# A nanobody against a DUF2283 domain-containing protein

An arginine on a helical stretch of the target, a DUF2283 domain-containing protein from a Dehalococcoidia bacterium, marks the site examined here. Its long, positively charged side chain adjoins a patch of valine, alanine and leucine, followed by a glutamine. The binder is a 126-residue nanobody.

Target sequence: MQDQRAEYDEARDRLYVQLLDESVDNTVALDDRRSVDYTADGRIVGVQFAKPFAGGINLSGIPLARVVGALILQSGHKFRMVE

Starting nanobody: QVQLVESGGGLVQAGGSLRLSCAASGNIRSLSILGWYRQTPGSQRELVATIGGNIFSSAGNTNYVDSVKGRFTISGDNAKNTVYLQMSSLKPEDTAVYYCNLIFLSSRLSTADEYWGQGTQVTVSS

Computed backbone of the complex, before any changes:
């Protein structure tokens, strides 16, 4: 589905990786740069990365990290991968 | 149900070339991403290249990590349900087991439809 995609806001240096086109029920912050949005029944809607160009992207601990990483690479936007 | 079989690995001298194949059996749905990963002992699998959209056609959307860009080319062959990784200008640091990974992008990604091949060893000698 075209619903799975990575969208980069260059002006704000913010990346959102959308996995589902559904309402966000709650958001869990993994740290000050990464948060995960969920539906009410616990499915992942998307992942937000703050300052991915300035600070890189850390996929550690992100649910479905391989899917998230693949969508980022498929978007054509290039980010430094960090740990 | 899908199975992936990699082939084309082997021993090659630095500067040489290899073409890896990932042959898929079964029906591949249109919303998919195929990725090549590599792994050395003691490390996590590292994403190297992806192809999405029409993964078996020349029109597929390909992207590469910087360490292989310009040296590796991913392509598809619709007639054979096969994706290739053409590797050139090989370096000793490219030595790894290479895996293909297929992800179906569905509205139920909570347990992604993800498939792995068995891996194929690439060894680049100096």
């Amino acid at each position: 589905m075209q619903d799975q995609r990575a969208e980069y806001d260059e002006a704000r240096d913010r990346l959102y990786v959308q996995l589902l086109d559904e309402s966000v029920d709650n958001t869990v912050a993994l740290d000050d740069r990464r948060s995960v949005d969920y539906t009410a029944d616990g499915r992942i809607v998307g992942v937000q990365f703050a300052k991915p160009f300035a600070g890189g992207i850390n996929l550690s601990g992100i649910p479905l990290a391989r899917v998230v990483g693949a969508l980022i690479l498929q978007s054509g936007h290039k980010f430094r991968m960090v740990e | 149900q899908v199975q992936l079989v990699e082939s084309g690995g082997g021993l090659v001298q630095a500067g040489g070339s290899l073409r890896l194949s990932c042959a898929a059996s079964g029906n591949i749905r249109s919303l998919s991403i195929l990725g090549w990963y590599r792994q050395t002992p003691g490390s996590q699998r590292e994403l190297v290249a992806t192809i999405g959209g029409n993964i078996f056609s020349s029109a597929g959307n390909t992207n590469y990590v910087d360490s292989v860009k310009g040296r590796f080319t991913i392509s598809g062959d619709n007639a054979k349900n096969t994706v290739y990784l053409q590797m050139s200008s090989l370096k000793p640091e490219d030595t790894a087991v290479y895996y293909c990974n297929l992800i179906f992008l569905s509205s139920r990604l909570s347990t992604a439809d993800e498939y792995w091949g068995q891996g194929t060893q690439v060894t680049v000698s100096s």

All structures are computed, and the effect of each substitution is inferred from a model's assessment of the interface, not measured. Residues are numbered sequentially along each chain, without an antibody numbering scheme.

In the starting model, binder residues Y37, I103, E114 and W116 surround that arginine, target R66, and E114 forms a salt bridge with it. Binder T50, G52, N61 and N63 hydrogen-bond to target Q74. Each step makes substitutions in the nanobody and is compared with the best design so far.

## Step 1: I103→L

With I103→L in CDR3, predicted binding is reduced. The isoleucine lies against target R66 and V67, whereas the leucine variant cannot be placed with confidence. The two side chains are equally large and similarly hydrophobic, so the position of the branch probably matters.

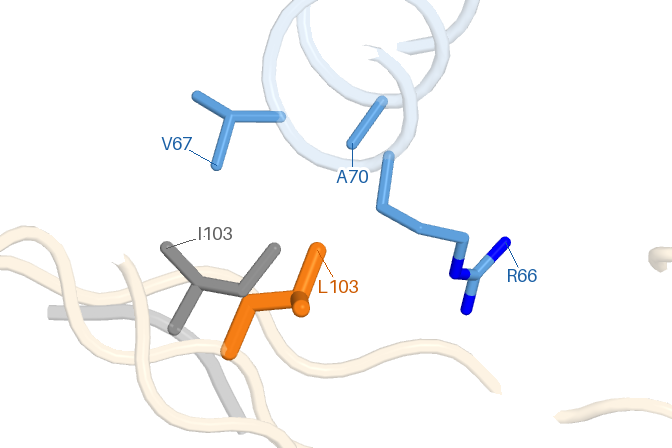
Binder substitution I103→L near target R66, V67 and A70, with the old side chain gray, the new one orange and target residues blue. These views use one predicted model apiece and draw its polar contacts as dashes; a bond that most other predictions lack is treated as absent in the text.

## Step 2: G52→I + I103→L + S106→Q

Combining G52→I, I103→L and S106→Q also reduces predicted binding, and no reliable complex emerges. G52 in CDR2 had bonded to target Q74 through its backbone, while S106 in CDR3 only grazed target Q4. Since I103→L is unfavorable alone, the other two substitutions cannot be judged.

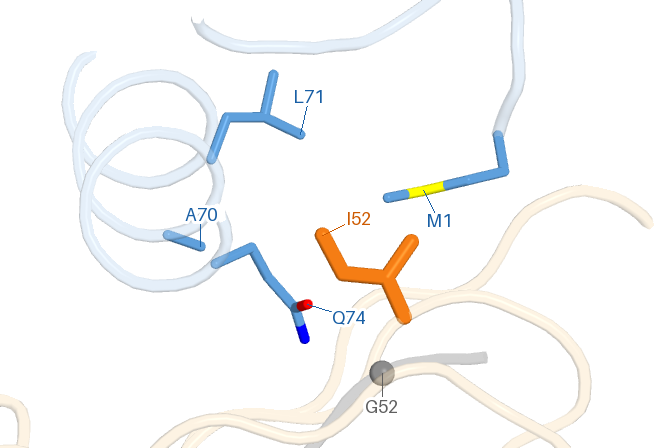
G52→I with target M1, A70, L71 and Q74.

## Step 3: I33→A + I103→V + L109→S

Predicted binding is reduced by I33→A + I103→V + L109→S. Each trims a hydrophobic side chain: I33 in CDR1 covers target A70 and L71, I103 meets R66 and V67, and L109 in CDR3 rests on L19. Lost nonpolar surface is a plausible cause, but the variant's pose is uncertain and no single loss is isolated.

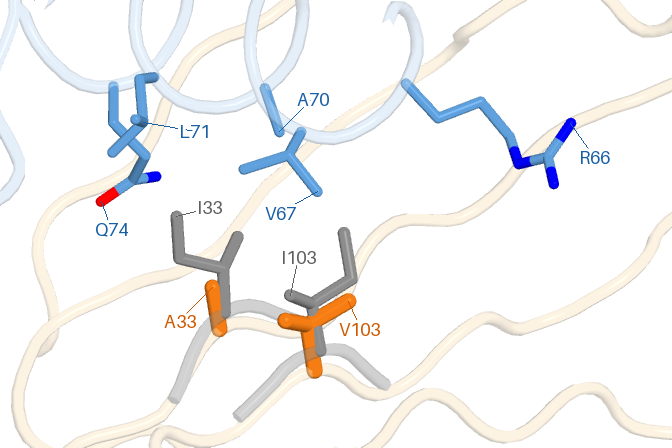
I33→A and I103→V superposed on the earlier pose, with target R66, V67, A70, L71 and Q74.

## Step 4: L31→T + G52→N + S110→N

L31→T + G52→N + S110→N improves predicted binding, and all three are carried forward. In CDR3, S110 only brushed target L64, but N110 hydrogen-bonds to the backbone of target G42 and I44 and lies against R43 and I44. In CDR2, N52 bonds to target Q2 as well as Q74. Position 31 in CDR1 stays peripheral, exchanging a slight contact with target M1 for one with Q4.

The pose also shifts. Binder N101 gains a hydrogen bond to target R66, while Y37 loses its packing on R66, N63 its packing on L73, and Y64 its backbone bond to K78. Asparagine can both donate and accept hydrogen bonds, which suits these polar loops, although the gain belongs to the three substitutions together.

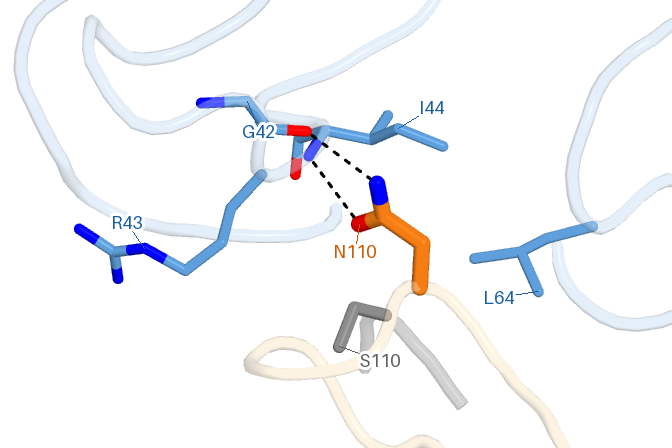
S110→N with target G42, R43, I44 and L64.

## Step 5: S107→G

After S107→G, predicted binding is sharply reduced and the binder has no dependable placement. The CDR3 serine sits against target L20. Glycine removes that side chain and frees the backbone, so it may cost both a contact and the shape of the loop.

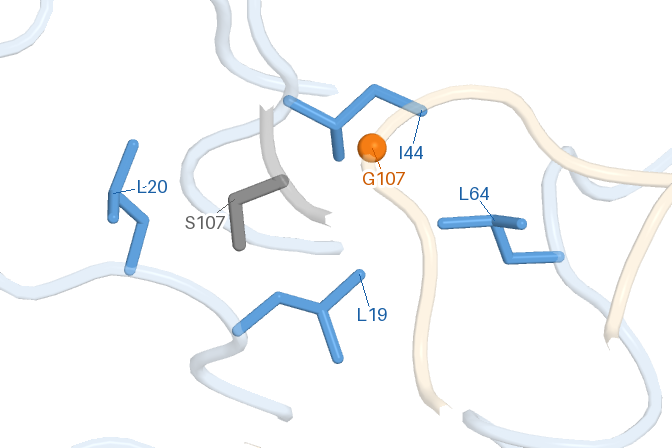
S107→G superposed on the earlier pose, with target L19, L20, I44 and L64.

## Step 6: L105→Q + T111→R

The CDR3 pair L105→Q + T111→R greatly reduces predicted binding. In the shifted pose, L105 nestles among target L19, L64 and V67, and T111 just reaches L64. An amide and a positive charge would both be poor partners for this hydrophobic cluster, but the model leaves the new contacts unresolved, and either substitution could be responsible.

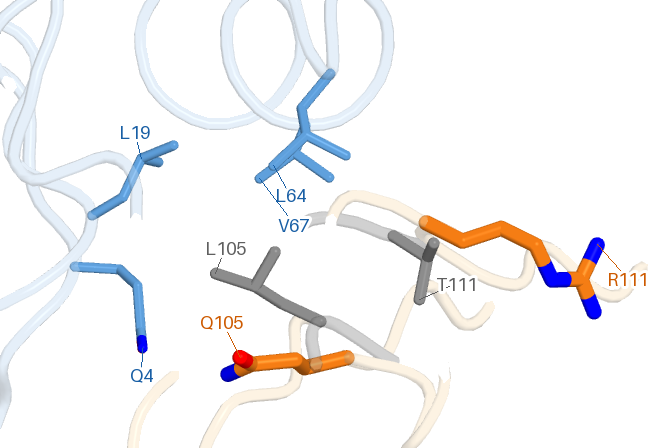
L105→Q and T111→R superposed on the earlier pose, with target Q4, L19, L64 and V67.

## Step 7: S107→K

S107→K leaves predicted binding reduced, with the complex poorly defined. Lysine puts a long, charged chain where serine touched target L20, and it may be crowded there or repelled by target R43. As glycine is also unfavorable, the position seems to suit a small side chain better than a long one or none.

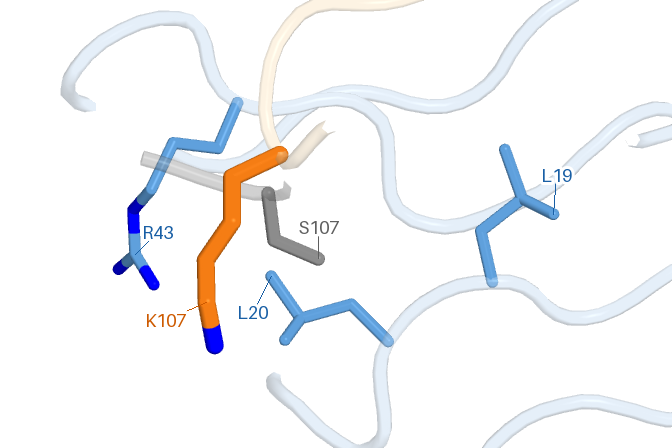
S107→K superposed on the earlier pose, with target L19, L20 and R43.

## Step 8: G53→L

Predicted binding is strongly reduced by G53→L in CDR2. The glycine makes only glancing contact with target Q2, and the variant yields no trustworthy pose, so the contacts do not explain the loss. The loop may need the clearance or backbone freedom of glycine.

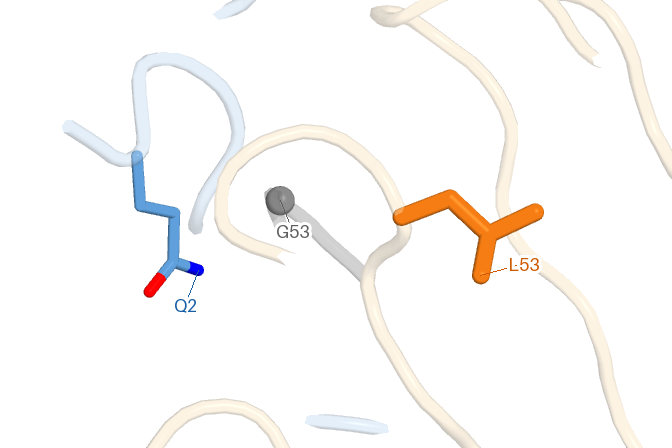
G53→L superposed on the earlier pose, with target Q2.

## Step 9: I33→V + N52→W + S107→K

With I33→V + N52→W + S107→K, predicted binding is reduced and the placement is uncertain. Valine shortens the side chain resting on target L71, and tryptophan replaces the amide bonded to target Q2 and Q74 with a bulky ring. The lysine is already unfavorable alone, so neither companion can be assigned a cost.

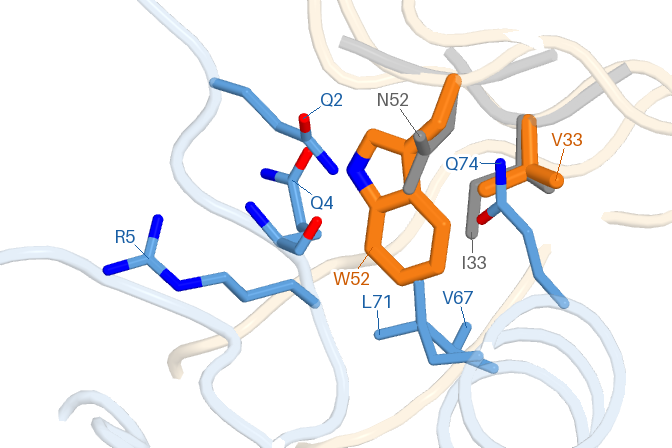
N52→W and I33→V superposed on the earlier pose, with target Q2, Q4, R5, V67, L71 and Q74.

## Step 10: T31→L + N52→L + I103→W

The set T31→L + N52→L + I103→W reduces predicted binding, and the model settles on no clear arrangement. Position 31, which skims target Q4, returns to its original residue. Leucine at 52 cannot make side-chain hydrogen bonds to target Q2 or Q74, and tryptophan at 103 may crowd target R66. These effects cannot be separated.

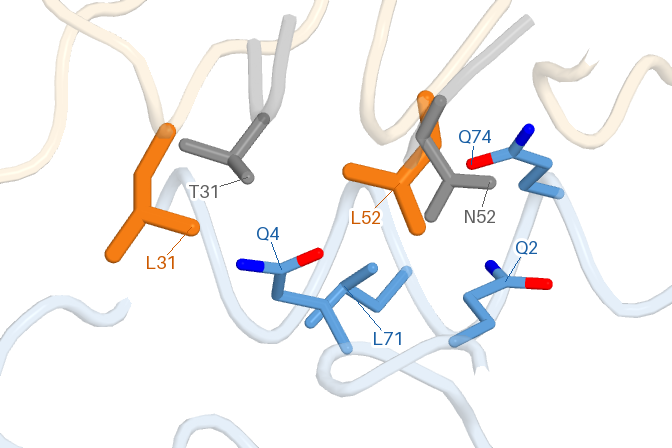
N52→L and T31→L with target Q2, Q4, L71 and Q74.

## Step 11: T50→I

T50→I in CDR2 greatly improves predicted binding and is carried forward. The threonine packs only against target Q74, while isoleucine keeps that contact and reaches A70 too. Both side chains branch at the beta carbon, but isoleucine is larger and wholly nonpolar, so it probably covers this face of the helix better.

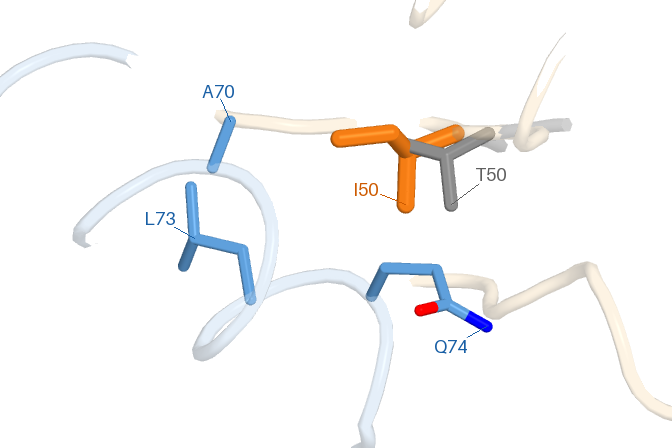
T50→I with target A70, L73 and Q74.

## Step 12: N110→D

With N110→D, predicted binding is severely reduced, and a well-defined complex is lost. The asparagine bonds to the backbone of target G42 and I44. Aspartate has nearly the same shape, but its side chain cannot donate a hydrogen bond and its charge is costly to bury. Any attraction to neighboring target R43 apparently fails to compensate.

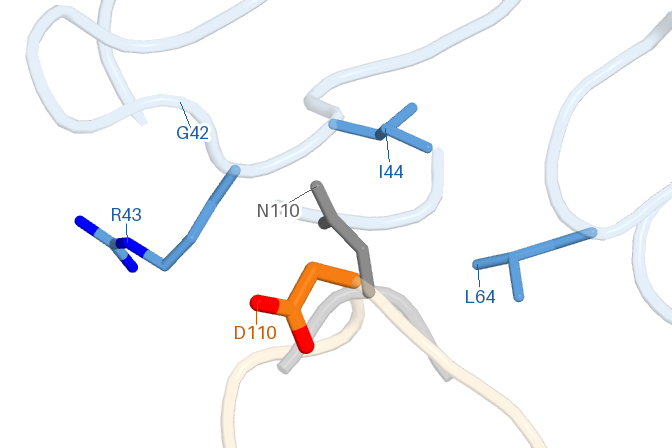
N110→D with target G42, R43, I44 and L64.

## Step 13: I33→A + I50→A + S107→D

Predicted binding is much reduced by I33→A + I50→A + S107→D. Binder I33 had packed on target A70 and L71, but A33 only grazes A70 and Q74. A50 keeps target Q74 and loses A70, and D107 gives up the serine's faint contacts with target L19, L20 and R43.

Elsewhere, binder Y37 and N101 lose hydrogen bonds to target R66, and N52 loses one to the Q4 backbone, while N63 gains one to the Q74 backbone. Thinner packing on the helix may loosen the whole interface, though the aspartate could also contribute.

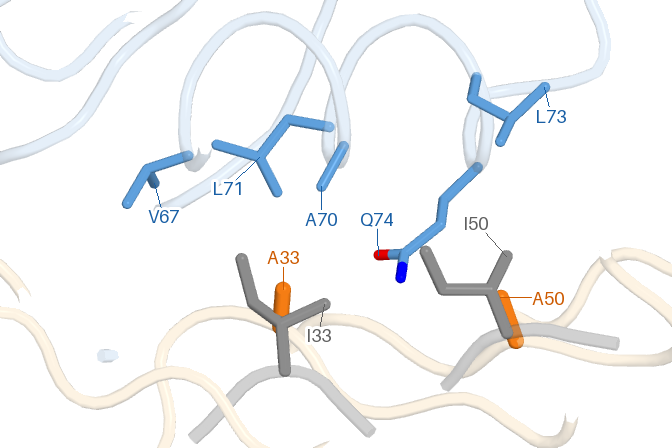
I33→A and I50→A with target V67, A70, L71, L73 and Q74.

## Step 14: T111→I

T111→I in CDR3 reduces predicted binding by a wide margin, leaving the pose in doubt. The threonine scarcely meets target L64, so its contacts offer little explanation. The same chemical change helps at position 50, but here the hydroxyl or smaller size may support the loop that presents binder N110.

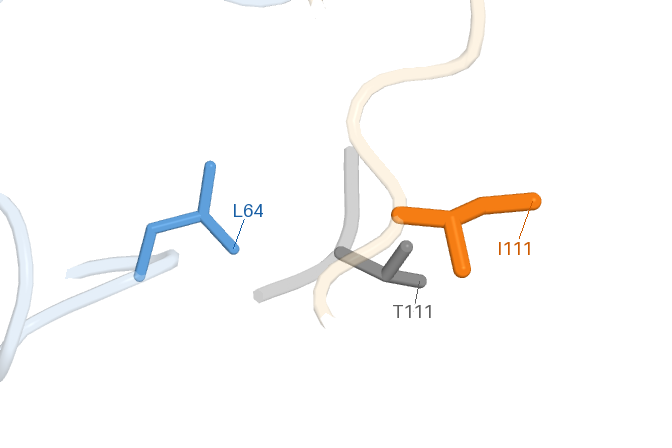
T111→I with target L64.

## Step 15: I51→N

Predicted binding is improved by I51→N in CDR2, which is retained. The isoleucine has no consistent target contact, and the asparagine only brushes target Q74. The benefit is probably indirect, through a small adjustment of the binder: I33 now also packs on target V67, and I50 on L73.

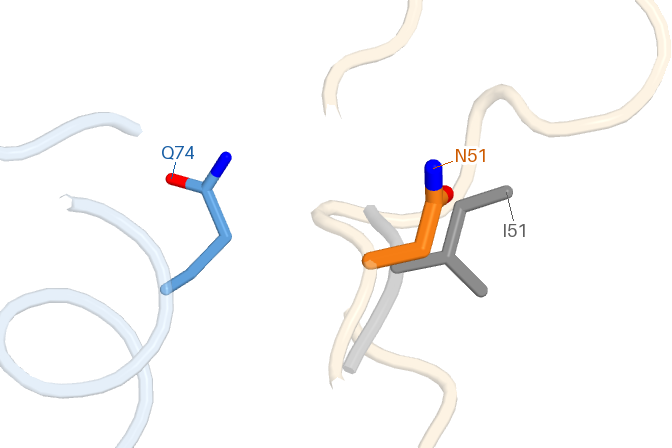
I51→N with target Q74.

## Step 16: S106→N + E114→D

The CDR3 pair S106→N + E114→D improves predicted binding, and both are kept. Neither residue at 106 touches the target consistently. Aspartate at 114, one carbon shorter than glutamate, preserves the packing and salt bridge with target R66, while binder Y37 loses its hydrogen bond to that arginine. The contacts do not account for the gain or show which substitution provides it.

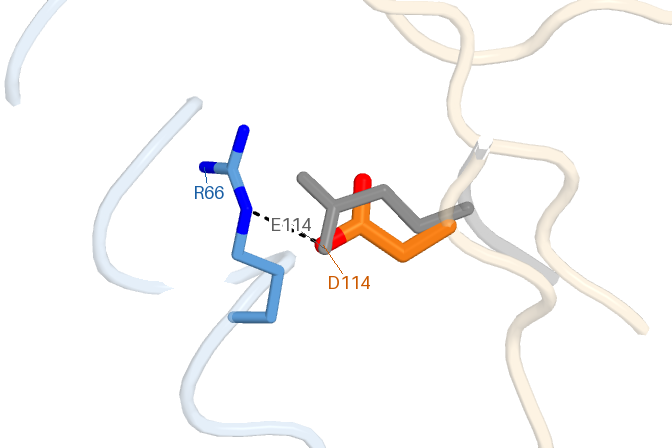
E114→D with target R66.

## The resulting design

The best design overall carries L31→T + T50→I + I51→N + G52→N + S106→N + S110→N + E114→D. Its predicted binding is greatly improved over the start, and its interface is modelled with confidence.

Final nanobody: QVQLVESGGGLVQAGGSLRLSCAASGNIRSTSILGWYRQTPGSQRELVAINNGNIFSSAGNTNYVDSVKGRFTISGDNAKNTVYLQMSSLKPEDTAVYYCNLIFLNSRLNTADDYWGQGTQVTVSS

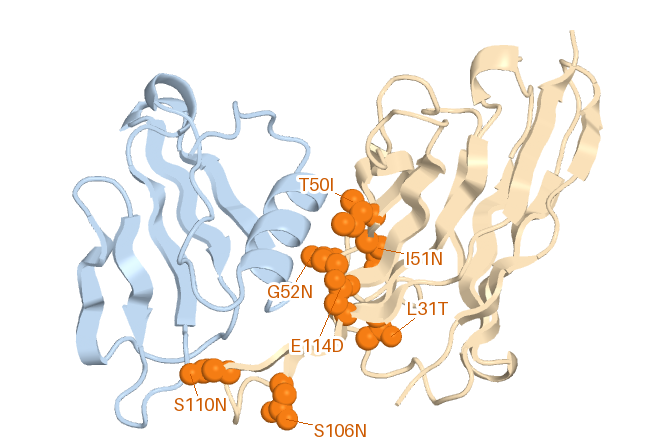
The whole final complex, with the target pale blue, the binder pale orange and side chains that differ from the start as orange spheres.

## What this target wants from a binder

The predictions favor aliphatic side chains over the target's nonpolar helical face. Binder I33 covers target V67, A70 and L71, I50 covers A70, L73 and Q74, L47 meets L73, and L105 reaches Q4, L64 and V67. Isoleucine at 50 has the clearest support. Target R66 is best served by a combination of isoleucine at binder position 103, a hydrogen bond from N101 and an acidic residue at 114.

Around this core, the predictions favor neutral amides. Binder N110 engages the backbone of target G42 and I44, N52 engages Q2, Q4 and Q74, and framework N61 and N63 hold the helix at Q74 and L73. Binder D66 adds a salt bridge to target K78, and asparagine at 51 appears to help indirectly.

The single substitutions to avoid are leucine at 53 or 103, glycine or lysine at 107, aspartate at 110 and isoleucine at 111. Shrinking I33, making 105 polar or putting a large hydrophobic residue at 52 also looks unfavorable, but only in combination with other changes. Finally, the predictions favor keeping G53, S107 and T111, whose modest contacts understate their sensitivity to substitution.